# Mutations in a minibinder against a Fusarium LAGLIDADG endonuclease

The target is a LAGLIDADG endonuclease from Fusarium, or possibly one domain of it.

Target sequence: MTDFWQARVYDQRNLKGSHEDVHGYKCGNVGSSKFKVNSIHLRSKTFCYLYQKKDCKGSRIYVSRDVNDLHLDTVNSVLCVNNPN

Starting minibinder sequence: DVLEMAKKLIKAMKEFLRDVENGKFGPELTERFTSLKESFAVVMAKMAKSDDDELEEEVTDLFEKVADAYEAAQ

Predicted structure:
Amino acid sequence: MTDFWQARVYDQRNLKGSHEDVHGYKCGNVGSSKFKVNSIHLRSKTFCYLYQKKDCKGSRIYVSRDVNDLHLDTVNSVLCVNNPN
Amino acid sequence: DVLEMAKKLIKAMKEFLRDVENGKFGPELTERFTSLKESFAVVMAKMAKSDDDELEEEVTDLFEKVADAYEAAQ
């Protein structure tokens, strides 16, 4: 398993505020009552799925680049992997 | 086709888990894991256009078990 974070989720738009790190190749639960995910920064050659449920279950949103304003009600888990391209 | 790729990956992950559980592995284990990791990334990238949540969950659940088994075997 890689020790590096592959993405960072932020509680404000435009990659601002507090952040939580997401490590690659493993589902990461994110967010809380005091931390709503509003933007995400990806390392180079990374893509992620964003899930409303914890443990990377159910419906997901694909992202392959930074998103400054996610416009999502909630994000509770994230799975990130290296882009094979 | 992504369905066939995912099924092939699932089979390979189950074989990896069975082999590791039975102690049936040698110096090639890291190369096997690296190959599974690469296949996982390809399958997950291709599933971006899929709405098959059940297949995606099976692939991700199995890969998490593969990674845990690999770490335990090191």

All structures and outcomes below are computational predictions rather than measurements, and real binding may differ.

## p.Ala41His/p.Phe63Trp/p.Glu71Leu

Binding of this mutant is predicted to be far weaker than that of the starting design, which remains the current lead. In the lead, Ala41 on helix 2 grazes target Tyr25, Phe47 and Val81. On helix 3, Phe63 rests against target Tyr25 and Glu71 has no stable partner. The mutant cannot be placed reliably, so crowding by the larger histidine or tryptophan is only a possible explanation.

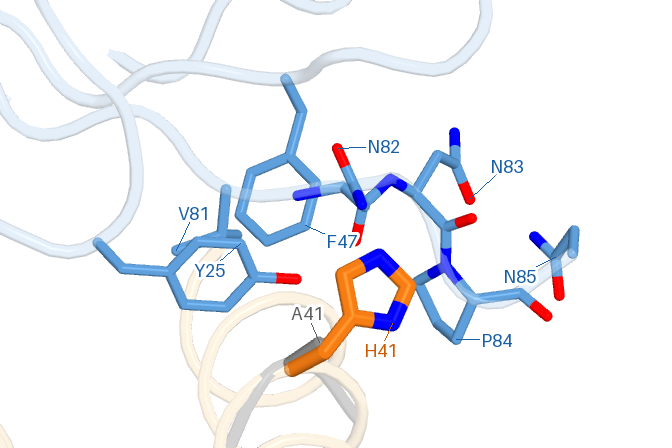
The p.Ala41His mutation is overlaid on the earlier pose, with the old side chain gray, the new one orange and target residues including Tyr25, Phe47 and Val81 blue. Only one of the repeated predictions is pictured each time, with dashes for its possible hydrogen bonds; the text goes by what most predictions agree on, which may be fewer bonds.

## p.Met44Trp/p.Glu56Trp

Against the target, this form is expected to perform far worse than the current lead. Binder Met44 normally lies against target Phe47 and Tyr49, while Glu56 hydrogen-bonds to target Tyr51. No dependable pose emerges, suggesting that at least one indole ring fits poorly against these strand residues.

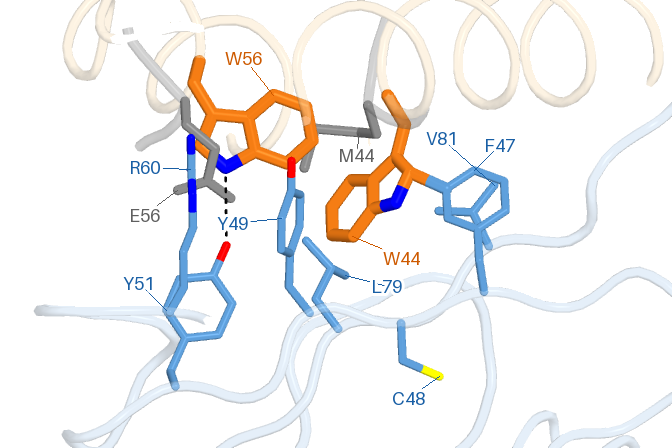
The p.Met44Trp/p.Glu56Trp mutations are shown with target Phe47, Tyr49, Tyr51 and Arg60.

## p.Ala48Val/p.Glu71Trp

The predicted affinity conferred by this pair trails that of the current lead by a wide margin. Val48 keeps alanine's contacts with target Tyr49 and Tyr62, and Trp71 reaches target Thr2. Elsewhere, binder Ala45 leaves target Pro84, and binder Asp53 and Glu57 release target Gly58, with Glu57 forming a salt bridge to target Lys57 instead.

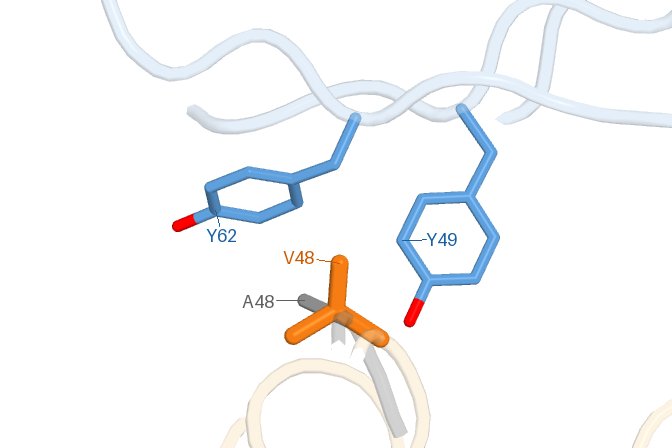
The p.Ala48Val mutation is shown with target Tyr49 and Tyr62.

## p.Ala48Leu

Once p.Ala48Leu is introduced, the modelled interaction weakens sharply relative to the current lead. Leucine also preserves the contacts with target Tyr49 and Tyr62, yet the binder again trades its hold on target Gly58 for a salt bridge to Lys57. A branched side chain here may shift how the helices sit.

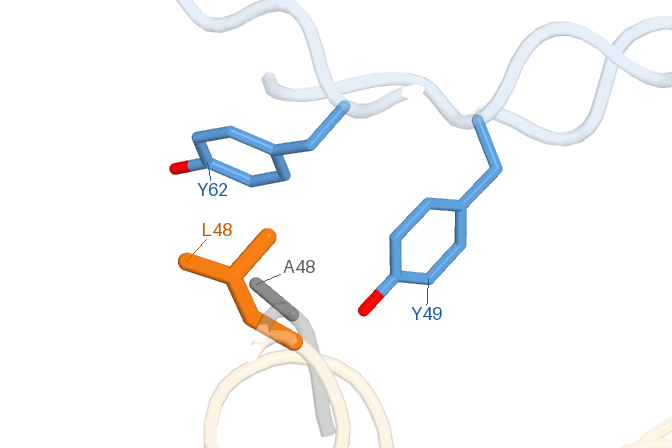
The p.Ala48Leu mutation appears beside target Tyr49 and Tyr62.

## p.Ala48Phe

The p.Ala48Phe mutant is expected to keep the affinity of the current lead, and is not carried forward. Like alanine, Phe48 touches target Tyr49 and Tyr62 and makes a backbone hydrogen bond to the former. Size alone therefore cannot explain the leucine result; a flat ring may fit beside the tyrosines where a branched aliphatic group does not.

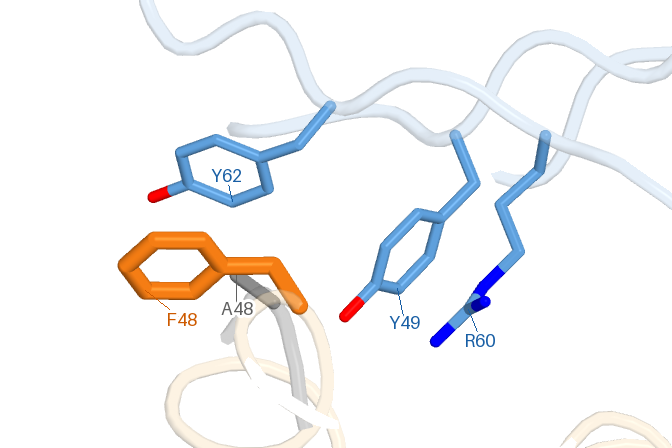
The p.Ala48Phe mutation is drawn with target Tyr49, Arg60 and Tyr62.

## p.Ala41Val/p.Glu56Asp/p.Glu71Tyr

With these mutations, the target is predicted to find the binder a much looser partner than the current lead. Val41 meets target Tyr25 and Asn83, Asp56 adds a salt bridge to target Arg60, and Tyr71 reaches target Met1. However, binder Val42 and Ala45 lose target Pro84, and Asp53 loses target Gly58. Added bulk at binder position 41 may push the Pro84 loop away, although its effect is not isolated.

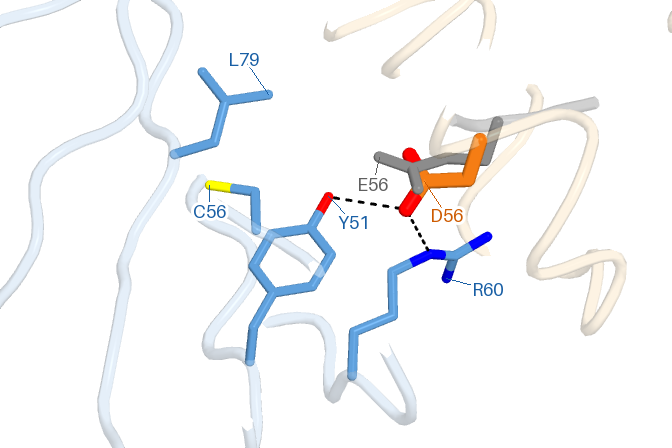
The p.Glu56Asp mutation is shown with target Tyr51, Cys56, Arg60 and Leu79.

## p.Met47Phe

Computed binding of the p.Met47Phe mutant is stronger than that of the current lead, which it replaces. This helix 2 position keeps its backbone hydrogen bond to target Arg60. The new contacts lie elsewhere: binder Phe33 meets target Met1, and binder Met44 reaches target Val81. The ring may thus act indirectly, by adjusting how the helix is seated.

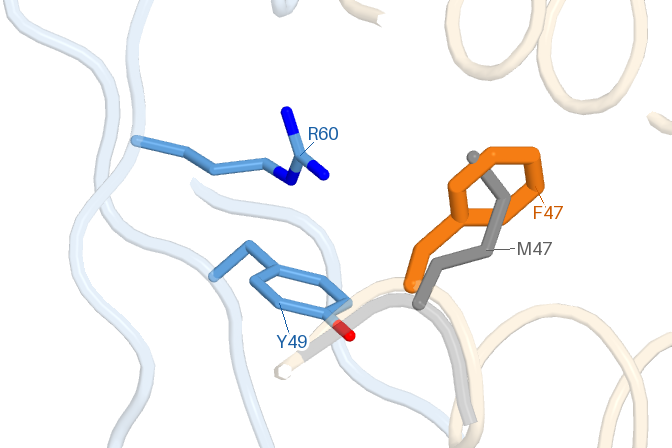
The p.Met47Phe mutation appears beside target Tyr49 and Arg60.

## p.Asp53Gln/p.Thr60Val

Against the target, this form is predicted to perform better than the current lead, and both mutations are carried forward. Gln53 gives up aspartate's salt bridge to target Arg60 and only brushes target Gly58, but binder Glu56 takes over the pairing with the arginine. Val60 rests on target Leu79 as threonine does, now joined by binder Met44. Exchanging a hydroxyl for a methyl plausibly suits this nonpolar spot, though neither mutation can be credited alone.

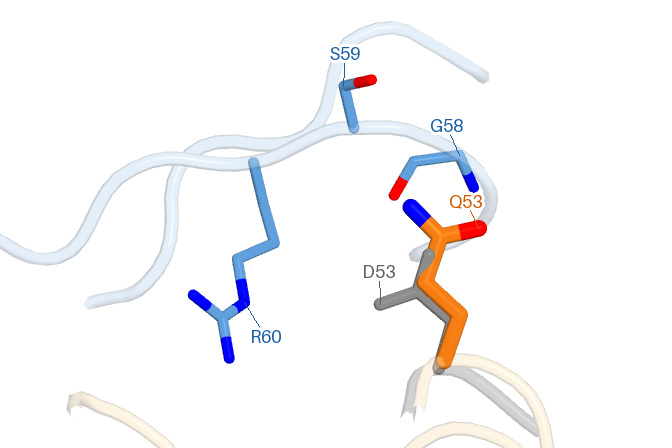
The p.Asp53Gln mutation is drawn with target Gly58, Ser59 and Arg60.

## p.Gln53Ser/p.Glu57His/p.Phe63Asn

The modelled affinity of this mutant falls far below that of the current lead. Ser53 has no stable partner, and His57 loses glutamate's packing against target Lys57. Asn63 hydrogen-bonds to the backbone of target Tyr25, but that tyrosine loses the rings of both binder Phe63 and Phe40. Binder Glu56 also loses its bond to target Tyr51. New packing between binder Ala67 and target Lys26 apparently cannot compensate.

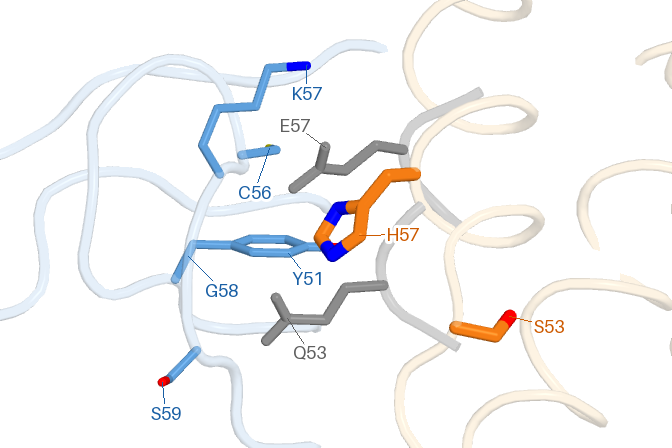
The p.Gln53Ser/p.Glu57His mutations are shown with target Tyr51 and Cys56 through Ser59.

## p.Val42Arg

Once p.Val42Arg is introduced, the predicted interaction persists at about the same strength, and the current lead is retained. Arginine lies against target Pro84 just as valine does, presumably using its aliphatic stem while its charge finds no partner.

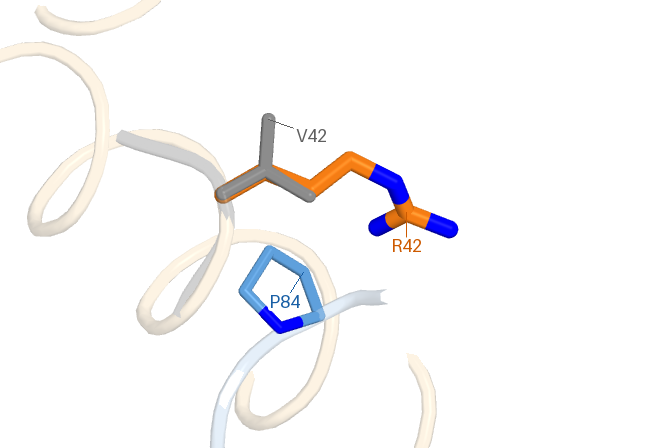
The p.Val42Arg mutation appears beside target Pro84.

## p.Ala41Val/p.Met44Phe/p.Ala48Pro

This mutant is expected to lose much of the current lead's affinity. Val41 gains packing against target Tyr25, Val81 and Asn83, and Phe44 covers the same residues as methionine. However, binder positions 44 and 48 lose their backbone hydrogen bonds to target Tyr49, binder Phe47 loses its bond to target Arg60, and contact with target Pro84 is lost. Proline may distort helix 2, though the other mutations could contribute.

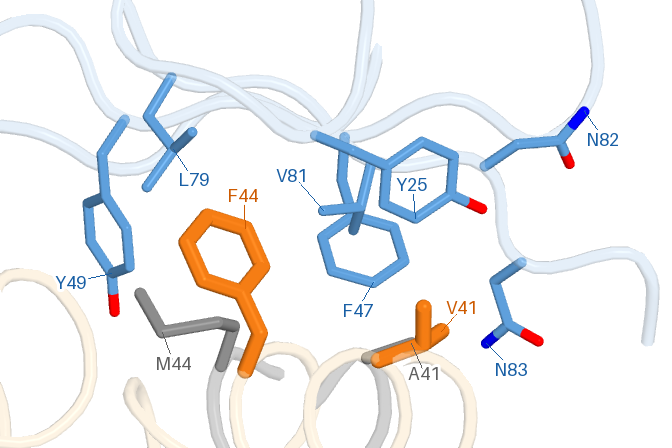
The p.Ala41Val/p.Met44Phe mutations are drawn with target Tyr25, Phe47, Tyr49 and Val81.

## p.Glu57Asp

If p.Glu57Asp is built into the current lead, the target is predicted to find it a looser partner. Glutamate lies along target Lys57, whereas aspartate, one methylene shorter, only skims it and Cys56. Binder Met44 also loses target Leu79, and Ser50 its backbone bond to target Arg60. Since charge is conserved, reach seems to matter here.

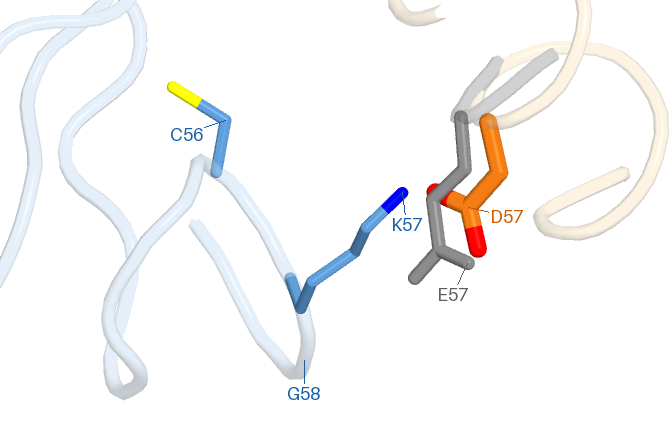
The p.Glu57Asp mutation is shown with target Cys56, Lys57 and Gly58.

## p.Lys37Tyr/p.Glu57Gln/p.Val60Phe

Modelled binding of this mutant is far weaker than that of the current lead. Tyr37 keeps lysine's contact with target Tyr25 and adds Val81 and the Asn82 backbone, while Phe60 extends beyond target Leu79 to Cys27 and Cys56. Yet Gln57 scarcely reaches target Lys57, and binder Phe40, Met44 and Ala45 lose target Tyr25, Leu79 and Pro84, respectively. The larger rings may make their contacts at the expense of the existing fit.

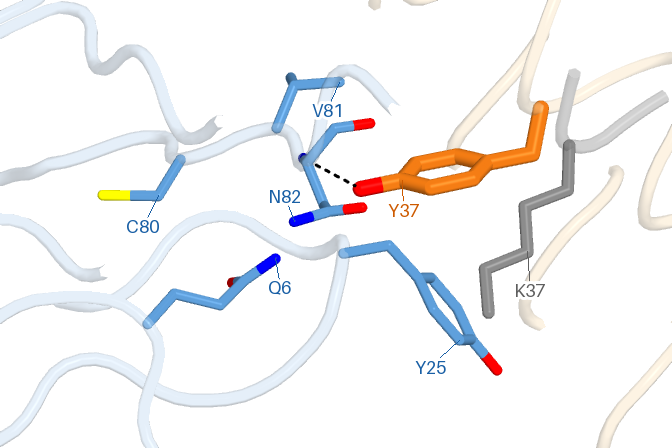
The p.Lys37Tyr mutation appears with target Tyr25, Val81 and Asn82.

## p.Val42Met/p.Met44Asp

Against the target, this form is computed to perform far worse than the current lead, and its pose is uncertain. In the lead, Val42 touches target Pro84, and Met44 sits among target Phe47, Tyr49, Leu79 and Val81. Burying a carboxylate in that hydrophobic patch is a plausible cost, although aspartate is not tested alone.

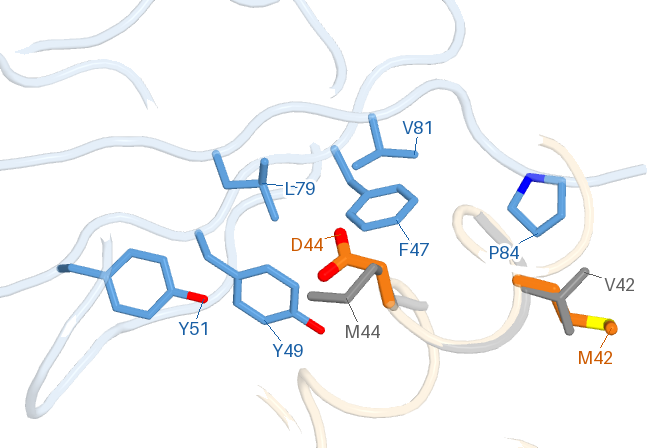
The p.Val42Met/p.Met44Asp mutations are overlaid on the earlier pose, with target Phe47, Tyr49, Leu79, Val81 and Pro84.

## p.Ser50Tyr/p.Glu56His

The predicted affinity conferred by this pair roughly equals that of the current lead, which stays in place. His56 replaces glutamate's salt bridge to target Arg60 with a hydrogen bond, keeps the bond to target Tyr51, and packs against both residues and Tyr49. These gains may offset several losses, including the backbone bonds from binder positions 47 and 50 to the same arginine.

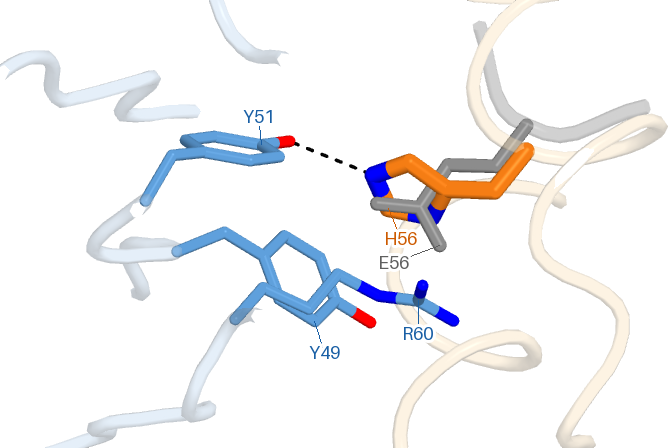
The p.Glu56His mutation is drawn with target Tyr49, Tyr51 and Arg60.

## p.Ala41Tyr/p.Met44Trp/p.Val60Trp

Once these mutations enter the current lead, the computed interaction weakens greatly. The original side chains face the target surface around Phe47, Leu79 and Val81. Three large aromatics probably overfill this space, but no trustworthy pose is available to confirm it.

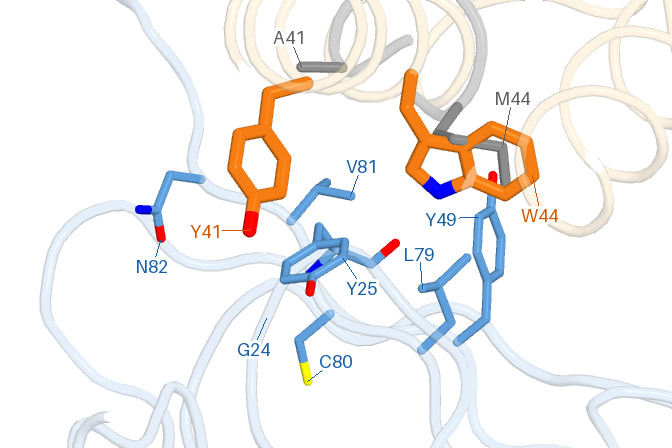
The p.Ala41Tyr/p.Met44Trp mutations are shown with target Tyr25, Tyr49, Leu79 and Val81.

## p.Asp1Ser/p.Ala45Lys/p.Glu64Gln

This mutant is expected to gain affinity for the target, and becomes the current lead. Lys45 retains alanine's packing against target Phe47 and Pro84 and is long enough to hydrogen-bond to target Tyr62 and Asn83. Gln64 stays against target Lys26 and adds hydrogen bonds to the backbone of target Tyr25 and Cys27, plausibly because an amide can donate as well as accept. Binder position 1 has no lasting contact before or after. The new bonds probably explain the gain, but their contributions are not separated.

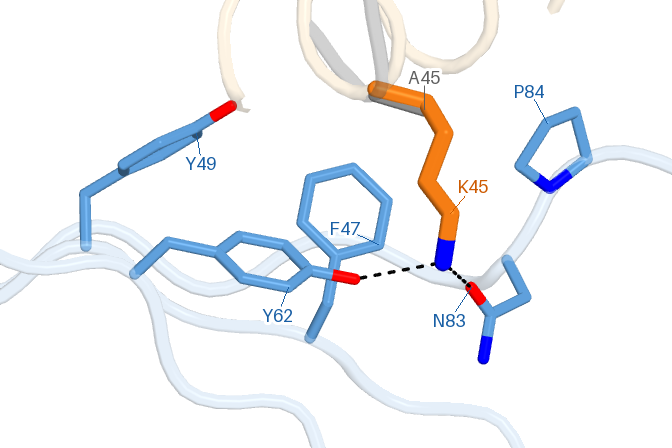
The p.Ala45Lys mutation appears with target Phe47, Tyr62, Asn83 and Pro84.

## p.Met44Val/p.Lys45Ile/p.Glu56Ser

With these mutations, the target is expected to find the binder a looser partner than the current lead. Val44 exchanges target Phe47 for Leu79 and Val81. Ile45 cannot make lysine's hydrogen bonds, and the short Ser56 loses both the bond to target Tyr51 and the salt bridge to target Arg60. Added nonpolar packing apparently does not replace these polar links.

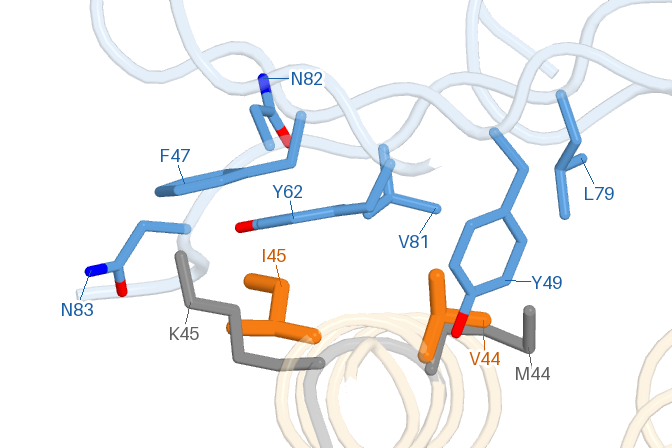
The p.Met44Val/p.Lys45Ile mutations are drawn with target Phe47, Tyr49, Tyr62, Val81 and Asn83.

## p.Phe47Asp

Predicted binding of the p.Phe47Asp mutant is weaker than that of the current lead. Asp47 keeps the backbone bond to target Arg60 and adds a salt bridge to it, while binder Glu71 loses target Met1. The local contacts do not explain the decline; aspartate's low helix propensity may contribute.

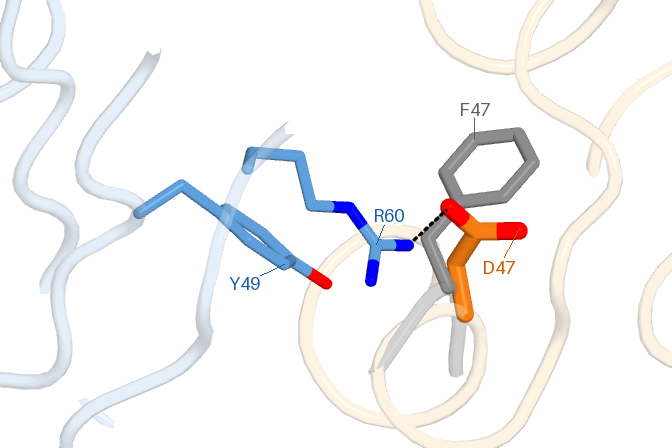
The p.Phe47Asp mutation is shown with target Tyr49 and Arg60.

## p.Asp1Ser/p.Ala45Lys/p.Met47Phe/p.Asp53Gln/p.Thr60Val/p.Glu64Gln

The best design overall combines these six mutations. It is predicted to bind far better than the starting design, and its interface is modelled with confidence.

Final sequence: SVLEMAKKLIKAMKEFLRDVENGKFGPELTERFTSLKESFAVVMKKFAKSDDQELEEEVVDLFQKVADAYEAAQ

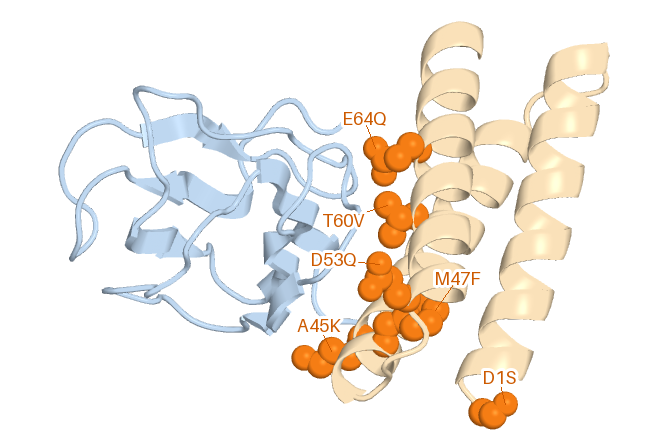
The whole final complex shows the target in pale blue and the binder in pale orange, with side chains that differ from the start as orange spheres.

The predictions favor a binder with a closely fitted hydrophobic center. On the binder, this means a flexible Met44 against target Phe47 and Tyr49, a compact Val60 on target Leu79, and aromatic Phe40 and Phe63 against target Tyr25. At binder position 47, phenylalanine is preferred to methionine or aspartate.

Around that center, they favor polar side chains with enough reach: Lys45 for target Tyr62 and Asn83, Glu56 for target Tyr51 and Arg60, Glu57 for target Lys57 and Gly58, and Gln64 for the target backbone at Tyr25 and Cys27. Binder position 48 accepts alanine or phenylalanine, and position 42 valine or arginine.

Single mutations argue against leucine at binder position 48 and aspartate at 47 or 57. Combined mutations, with less certain attribution, argue against enlarging Ala41, replacing Met44, placing valine or proline at 48, or putting large aromatics at 60. Extra contacts alone do not ensure better predicted binding, particularly when established ones are lost in exchange.